The target is a protein of the nuclear transport factor 2 family from Actinomycetota, possibly one domain of a longer chain. Proteins of this family typically fold as a curved β-sheet flanked by helices, forming a cone-like shape.

Target sequence: MDASRQAAHTLDISESTTAGIVESERLARRYFELFAQHAFEKLREIVHPDVVLELQAVQPGHVVRGRDEFIRFVEQEFDRHLWEAVAHVFAPLDENRVIVEGRVRWFDDENVLRDDPRVWALEFSDGLLLLSVPAKNTIEAGSILSARHRAVP

The site lies across helices, strands and loops. Its nonpolar part includes F78, L82, F107, V112 and L113. Around these sit acidic residues, notably E33, E75, D79 and E84, along with polar or basic ones such as Q37, H38, R105 and N111. A binder here has to cover greasy surface and answer charge at the same time.

The binder is a 93-residue minibinder that meets the target with its first two helices.

Starting binder sequence: DAFDLAKEALIEALRFLSKNASAEEYYELAEIIYDIAEVLQEILRKGEKLSEEKKERFRELTEEFKEAIEGTDDIEEAKRYIKEYKEELKKLL

Predicted complex (target, then binder):
């Protein structure tokens, strides 16, 4: 009498595989939607308490940790620089990890309008953003997520 | 400085739209705001090449826009102010 084990196994495989591919992209699309709207109160609701933002454009070791610090940082960048991030392409790796390609625009400290391509390595946990790492290209973003995937028990 | 005031006004407009516009309205109007940011860059790039009359007009337009955006609670007024500001700024180039 293994029908219930088989049914549970079959359902688990089918549901997990389909949900994982769609889920990380769905979460990332929602994240960038809220980010683009500067909807910081709503954005806070989809960010993990232990979120980490690792900044590529800042000196080595500059990391933003924790939901409060993350929201404060992104709101400060908006208030100082009119920071905009727009996502164009979503390339999920699994249910929790996705590479996003897009652009960023901001006024720098000399009031020059910058507009650069940008890639993000994103990881979600329990439907909440846990990791954001801006990267130079998709190869680097993929390497970042692959290294962290192997470390997960 | 008129450029700093313009940046502040654009940020306030986006905050107003974030709170008050539908998602579709937000994206439409935010695109116009970022078009304005590009026009502001062109004005900054011209700098001393702008006549004194145009520099004063830039300040006037920006002060009027900032006051209008800060003083409105009506999305349709905000839409009008944003669009008019863009068109008036482009005339300076």
């Amino acid at each position: 009498m293994d029908a219930s084990r088989q049914a549970a196994h079959t359902l688990d495989i089918s549901e997990s595989t389909t949900a994982g591919i769609v889920e990380s992209e769905r979460l990332a699309r929602r994240y960038f939607e809220l980010f683009a709207q500067h909807a910081f109160e709503k954005l806070r609701e989809i960010v993990h308490p232990d979120v980490v933002l690792e900044l590529q454009a800042v000196q080595p070791g500059h990391v933003v940790r924790g939901r409060d610090e993350f929201i404060r940082f992104v709101e400060q960048e908006f208030d100082r620089h009119l920071w905009e991030a727009v996502a164009h392409v979503f390339a999920p790796l699994d249910e929790n990890r996705v590479i996003v390609e897009g652009r960023v625009r901001w006024f720098d400290d000399e009031n020059v309008l910058r507009d650069d391509p940008r890639v993000w390595a994103l990881e979600f946990s329990d439907g909440l953003l846990l990791l954001s790492v801006p990267a130079k290209n998709t190869i680097e973003a993929g390497s970042i997520l692959s290294a962290r995937h192997r470390a997960v028990p | 400085d008129a450029f700093d005031l313009a940046k502040e006004a654009l940020i306030e407009a986006l905050r107003f739209l974030s709170k008050n516009a539908s998602a579709e309205e937000y994206y439409e109007l935010a695109e116009i705001i970022y078009d304005i940011a590009e026009v502001l860059q062109e004005i900054l790039r011209k700098g001393e090449k702008l006549s004194e009359e145009k520099k004063e007009r830039f300040r006037e337009l920006t002060e009027e826009f900032k006051e209008a955006i800060e003083g409105t609670d009506d999305i349709e007024e905000a839409k009008r102010y944003i669009k008019e500001y863009k068109e008036e700024l482009k005339k300076l180039l």

In the starting model, helix 1 places the binder's F3, K7, L10, I11, L14 and R15 along the target, with R15 forming salt bridges to the target's E75 and D79. Helix 2 adds Y26, Y27, Y34, A37, E38, Q41 and L44. Structures and outcomes alike are computed, not measured: each effect comes from comparing how a structure prediction model scores the interfaces. The starting binder is the first working design.

The first variant carries S18N+Q41F, one substitution on each contacting helix. Of the two, the working design and this variant, the better predicted binder is the working design, by a wide margin. In the working design, S18 hydrogen-bonds to the backbone of the target's Q37, while Q41 packs against V112 and L113 and hydrogen-bonds to the backbone of L113. The variant has no reliable predicted placement, so its new contacts can't be read. One inference is that phenylalanine, which has no polar group in its side chain, cannot replace Q41's hydrogen bond. The working design stays.

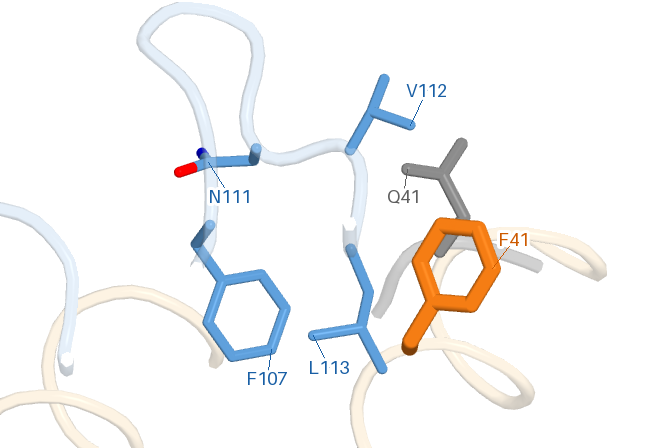
Close-up of Q41F, with the old side chain gray, the new one orange and the target's F107, N111, V112 and L113 blue. Only one of the repeated predictions is pictured each time, with dashes for its possible hydrogen bonds; the text follows the consensus of the predictions, so the two can differ.

The next variant carries A37I+L44K, both in helix 2. The predicted affinity conferred by A37I+L44K exceeds that of the working design. A37 touches only the target's F107; I37 reaches both F107 and L113. L44 packs on N111, whereas K44 packs on N111 and V112 and hydrogen-bonds to the backbone of E110. Some contacts disappear, including E38's salt bridge with R105, so the gain is not free. A likely reason is that the larger nonpolar side chain at 37 covers more of a nonpolar patch, though the pair was tested together. This variant becomes the working design.

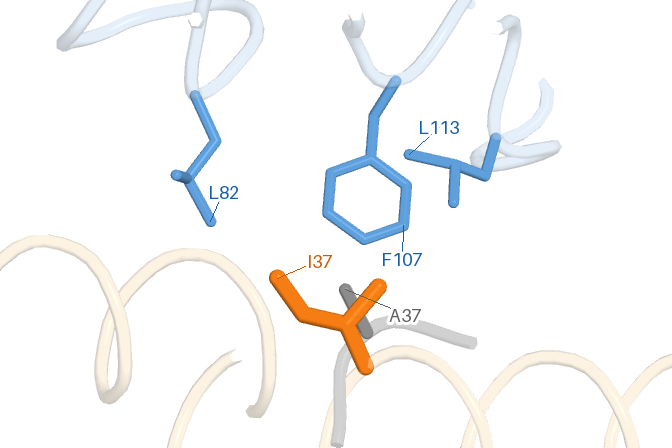
Close-up of A37I beside the target's L82, F107 and L113.

F3M+R15M follows, with both substitutions in helix 1. For the binder carrying F3M+R15M, predicted association with the target is strongly disfavored relative to the working design. F3 packs on the target's N111, and M3 makes only glancing contact with it. R15 holds salt bridges to E75 and D79; M15 packs on F78 instead. Methionine carries no charge, so the acidic pair probably goes unanswered. The working design is unchanged.

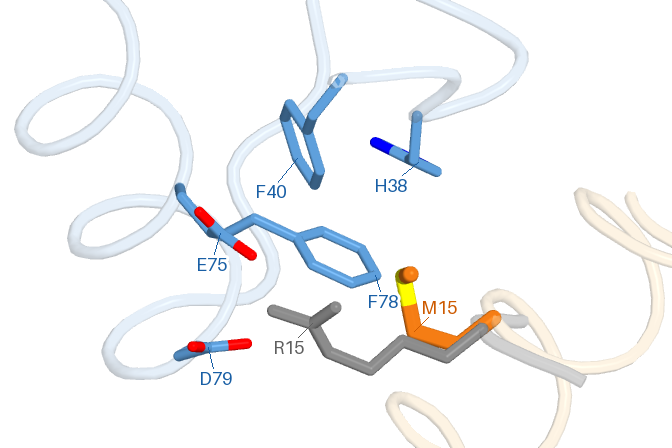
Close-up of R15M near the target's H38, F40, E75, F78 and D79.

L10F+R15L also changes helix 1. Of the two, the working design and the L10F+R15L variant, the better predicted binder is clearly the working design, with a large gap between them. L10 packs on the target's L82, and R15 pairs with E75 and D79. The variant's placement is too uncertain to show what F10 and L15 do. Leucine at 15 cannot form a salt bridge, which plausibly contributes, but the bulkier ring at 10 may matter too. The working design carries on.

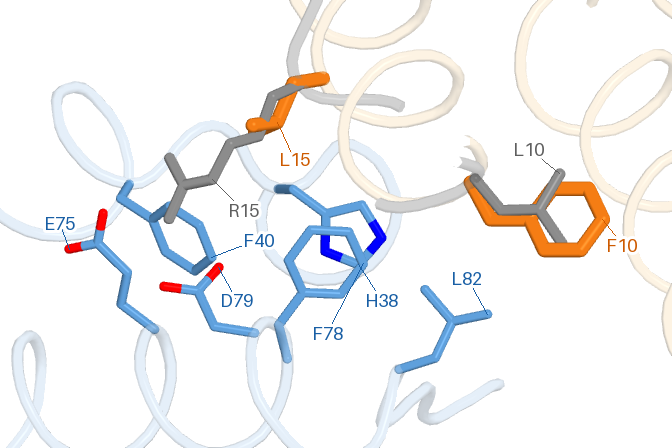
Close-up of L10F and R15L, with the target's H38, F40, E75, F78, D79 and L82.

Y26Q+K44R places its two substitutions toward opposite ends of helix 2. The affinity conferred by Y26Q+K44R is predicted to trail that of the working design by a large amount. Y26 packs on the target's A36 and Q37 and hydrogen-bonds to the backbone of A36. K44 contacts N111 and V112 and hydrogen-bonds to the backbone of E110. Again, no trustworthy pose is available for the variant. Since K44R keeps the positive charge, losing the aromatic ring at 26 is the more natural suspect, but nothing here separates the two. The working design is kept.

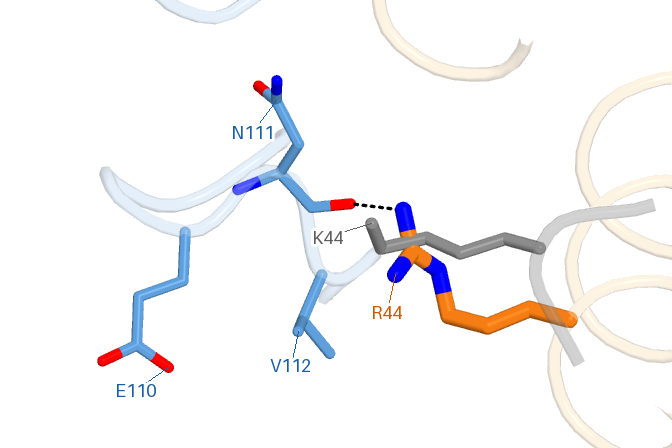
Close-up of K44R near the target's E110, N111 and V112.

I11M+R15G returns to helix 1. For the binder carrying I11M+R15G, association with the target is predicted to be far less favorable than for the working design. I11 packs on the target's F78, D79 and L82, and R15 bridges to E75 and D79. The variant's position on the target is not predicted with confidence. Glycine has no side chain to reach the acids, a probable cost, while I11M is a milder change between nonpolar residues. The working design remains in place.

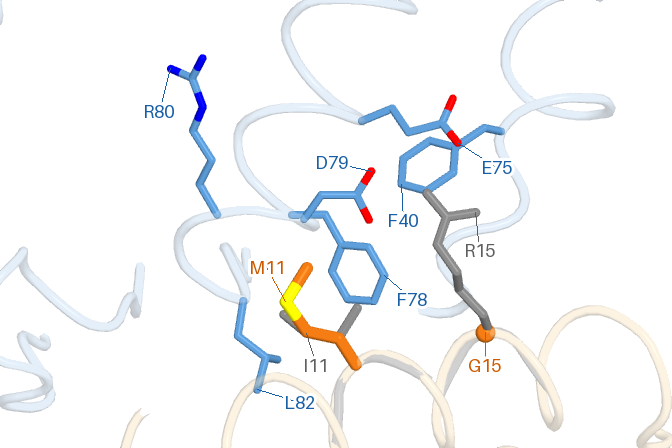
I11M and R15G, with the variant laid onto the earlier design's pose and the target's F40, E75, F78, D79, R80 and L82 drawn.

R15N+Y34H changes one residue on each helix. Of the two, the working design and the R15N+Y34H variant, the better predicted binder is the working design, again by a wide margin. Here the binder settles in a different pose, so contacts cannot be compared one for one. N15 hydrogen-bonds to the target's R105 rather than bridging to E75 and D79. Y34 previously packs on E84 and R105 and hydrogen-bonds to E84; H34 now meets F107 and N111. Neutral asparagine cannot replace arginine's charge, which may help explain the shift. The working design stands.

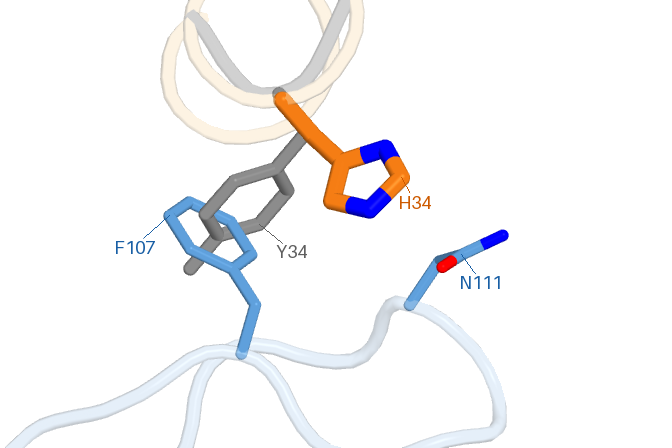
Y34H near the target's F107 and N111, with the old binder laid onto the new pose.

Y27F+I37P alters two helix 2 positions. The affinity conferred by Y27F+I37P is predicted to exceed that of the working design. Y27 packs on the target's Q37 and hydrogen-bonds to it; F27 keeps the packing without the hydrogen bond. I37 packs on F107 and L113, and P37 touches both plus R105. E38's salt bridge with R105 also returns. Proline is often disruptive inside a helix, so this result is worth a pause. Perhaps its compact nonpolar ring suits this patch, but the pair's effects are not separated. This variant is the new working design.

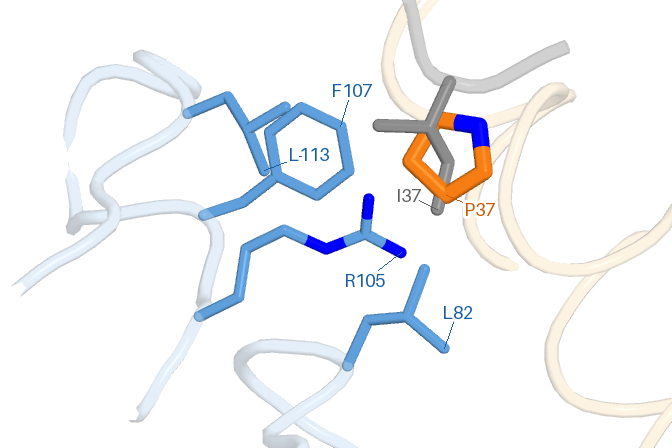
Close-up of I37P with the target's L82, R105, F107 and L113.

E24F+A30N changes two helix 2 positions that have no steady contact with the target. For the binder carrying E24F+A30N, predicted association is disfavored relative to the working design. Neither new side chain gains a steady contact. Elsewhere, F3 loses its packing on the target's F107, while R15 and Y26 gain contacts. These shifts do not explain the result; an effect within the binder itself is possible but not shown. The working design is retained.

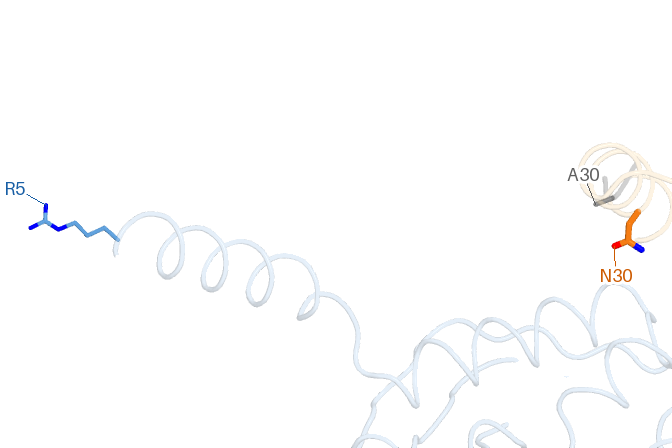
Close-up of A30N, with the target's R5 drawn.

E8Q+I75V pairs a helix 1 substitution with one in helix 4. Of the two, the working design and the E8Q+I75V variant, the better predicted binder is neither; they come out about equal. Both positions lack steady target contact before and after. The match is unsurprising, since glutamine is close to glutamate in size and valine close to isoleucine in character. The working design is not replaced.

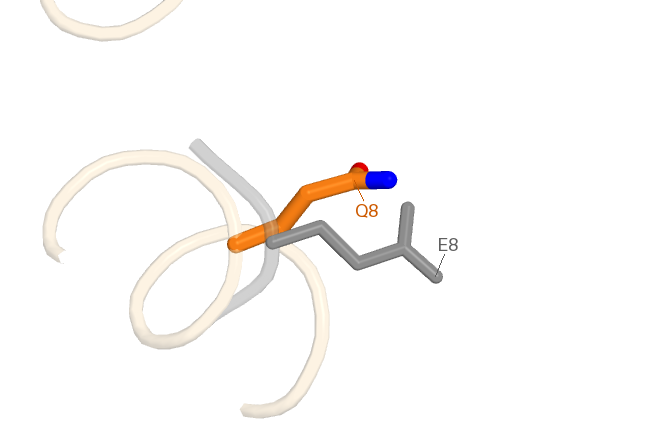
Close-up of E8Q, where no target residue is close enough to be drawn.

A23P+A30G sits in helix 2. The affinity conferred by A23P+A30G is predicted to roughly equal that of the working design. Residue 23 only brushes the target's Q37 with either side chain, and residue 30 makes no steady contact. F3 loses its packing on F107, and E38 comes near the like-charged D115, yet the overall prediction hardly moves. A lost contact, then, need not mean a weaker predicted binder. The working design continues.

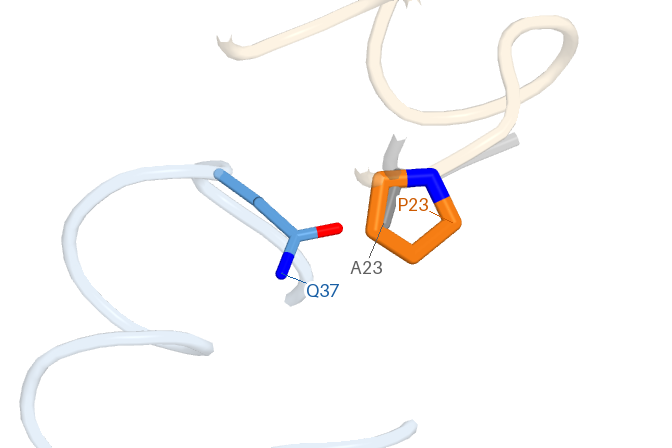
Close-up of A23P beside the target's Q37.

D4E+Y34W touches both helices. For the binder carrying D4E+Y34W, predicted association with the target is about on par with the working design. E4 keeps D4's hydrogen bond to the target's N111, as its matching acidic group would suggest. Y34 contributes a backbone hydrogen bond to R105; W34 keeps that, packs on E84 and R105, and hydrogen-bonds to E84. P37 loses its contact with R105, which may offset some of the gain. The working design holds its place.

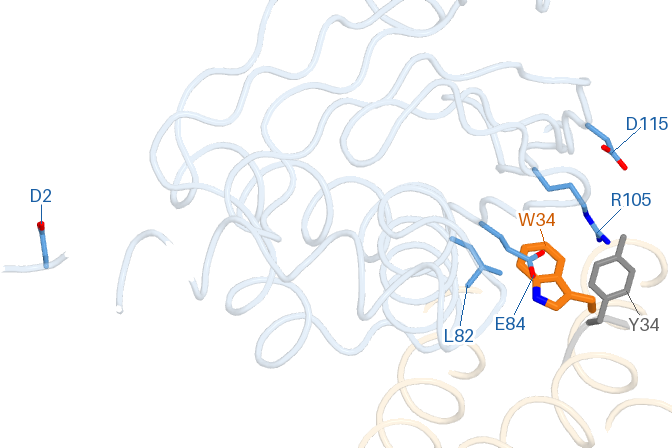
Close-up of Y34W with the target's D2, L82, E84, R105 and D115.

F3Y+K44M changes a residue on each contacting helix. Of the two, the working design and the F3Y+K44M variant, the better predicted binder is the working design. F3 packs on the target's F107 and N111, but Y3 only grazes N111. K44 and M44 both pack on N111. The added hydroxyl at 3 may fit poorly against a nonpolar neighbor, although the lost charge at 44 could also contribute. The working design is kept as it is.

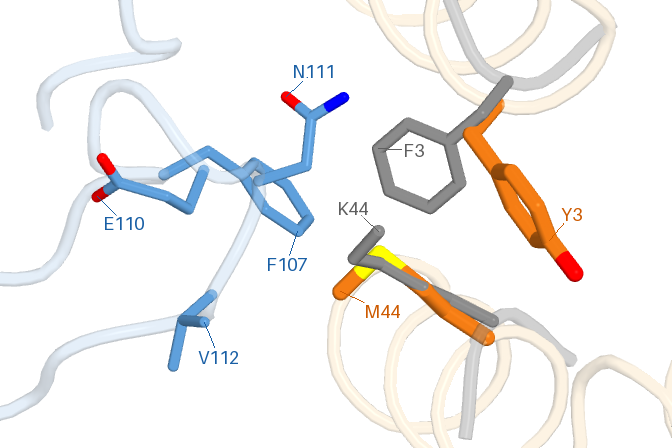
Close-up of F3Y and K44M near the target's F107, E110, N111 and V112.

R15E+F27L again pairs helix 1 with helix 2. The affinity conferred by R15E+F27L is predicted to trail that of the working design by a wide margin. R15's salt bridges to the target's E75 and D79 vanish, and E15 instead packs on F78 with its negative charge close to D79. F27 packs on Q37, but L27 has no steady contact. Repulsion between like charges is a reasonable part of the explanation, with the lost aromatic ring a possible second part. The working design is unaltered.

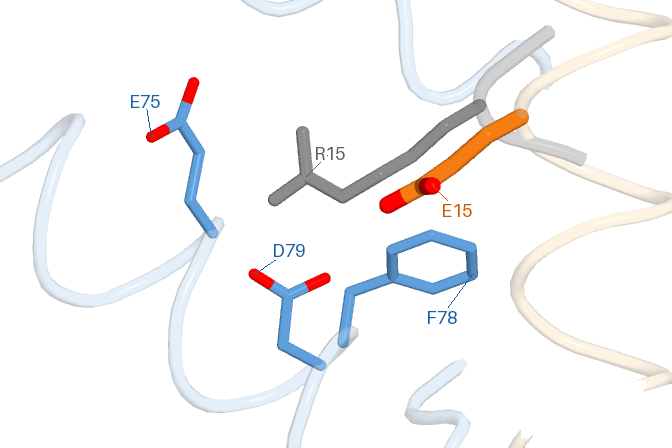
Close-up of R15E beside the target's E75, F78 and D79.

A30R+P37A alters helix 2. For the binder carrying A30R+P37A, association with the target is predicted to be less favorable than for the working design. R30 gains a salt bridge with the target's E84, but A37 keeps only F107, giving up P37's contacts with R105 and L113. Alanine's smaller side chain probably covers less of the patch, and the new salt bridge evidently does not make up the difference. The working design is left intact.

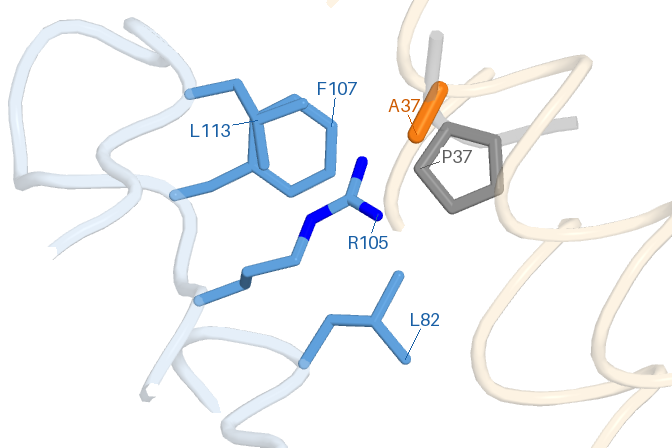
Close-up of P37A with the target's L82, R105, F107 and L113.

The overall best is therefore the design carrying Y27F, A37P and L44K relative to the starting binder. It is predicted to bind far better than that starting point; whether it binds in reality is unknown.

Final binder sequence: DAFDLAKEALIEALRFLSKNASAEEYFELAEIIYDIPEVLQEIKRKGEKLSEEKKERFRELTEEFKEAIEGTDDIEEAKRYIKEYKEELKKLL

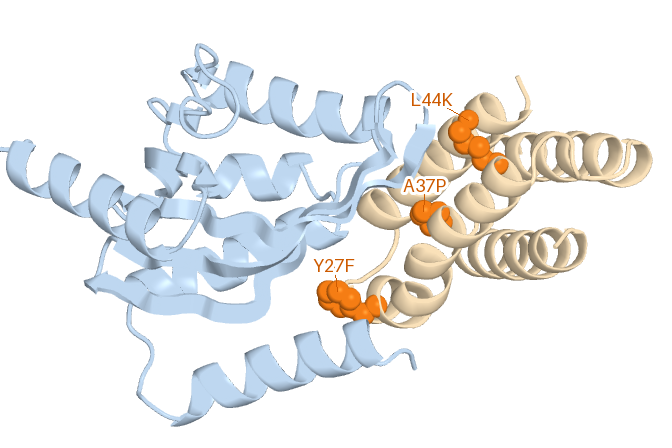
The whole final complex, with the target pale blue, the binder pale orange and the side chains that differ from the start shown as orange spheres.

What does this target want from a binder? The predictions most consistently favor arginine at 15, facing the target's E75 and D79. Methionine, leucine, glycine, asparagine and glutamate there all accompany large predicted losses, though each came with a second substitution. Avoid removing that positive charge, and especially avoid reversing it.

At 37, the predictions favor a nonpolar side chain larger than alanine against F107 and L113, with proline in the best design. Aromatic residues look suitable at 3, 26, 27 and 34: phenylalanine at 3 and 27, tyrosine at 26, and either tyrosine or tryptophan at 34. Nonpolar side chains at 10 and 11 suit the area around F78 and L82. Glutamine at 41 offers both packing and a hydrogen bond to L113's backbone, and lysine at 44 suits the edge near N111. Support for these choices is weaker, because the substitutions were tested in pairs.

Positions 8, 23 and 75 tolerate the modest changes tried. Position 30 accepts glycine, but the variants with asparagine or arginine there fare worse alongside their partners. A new contact is not automatically an improvement: the predictions favor keeping the central charge pairing and nonpolar packing before adding anything at the edge.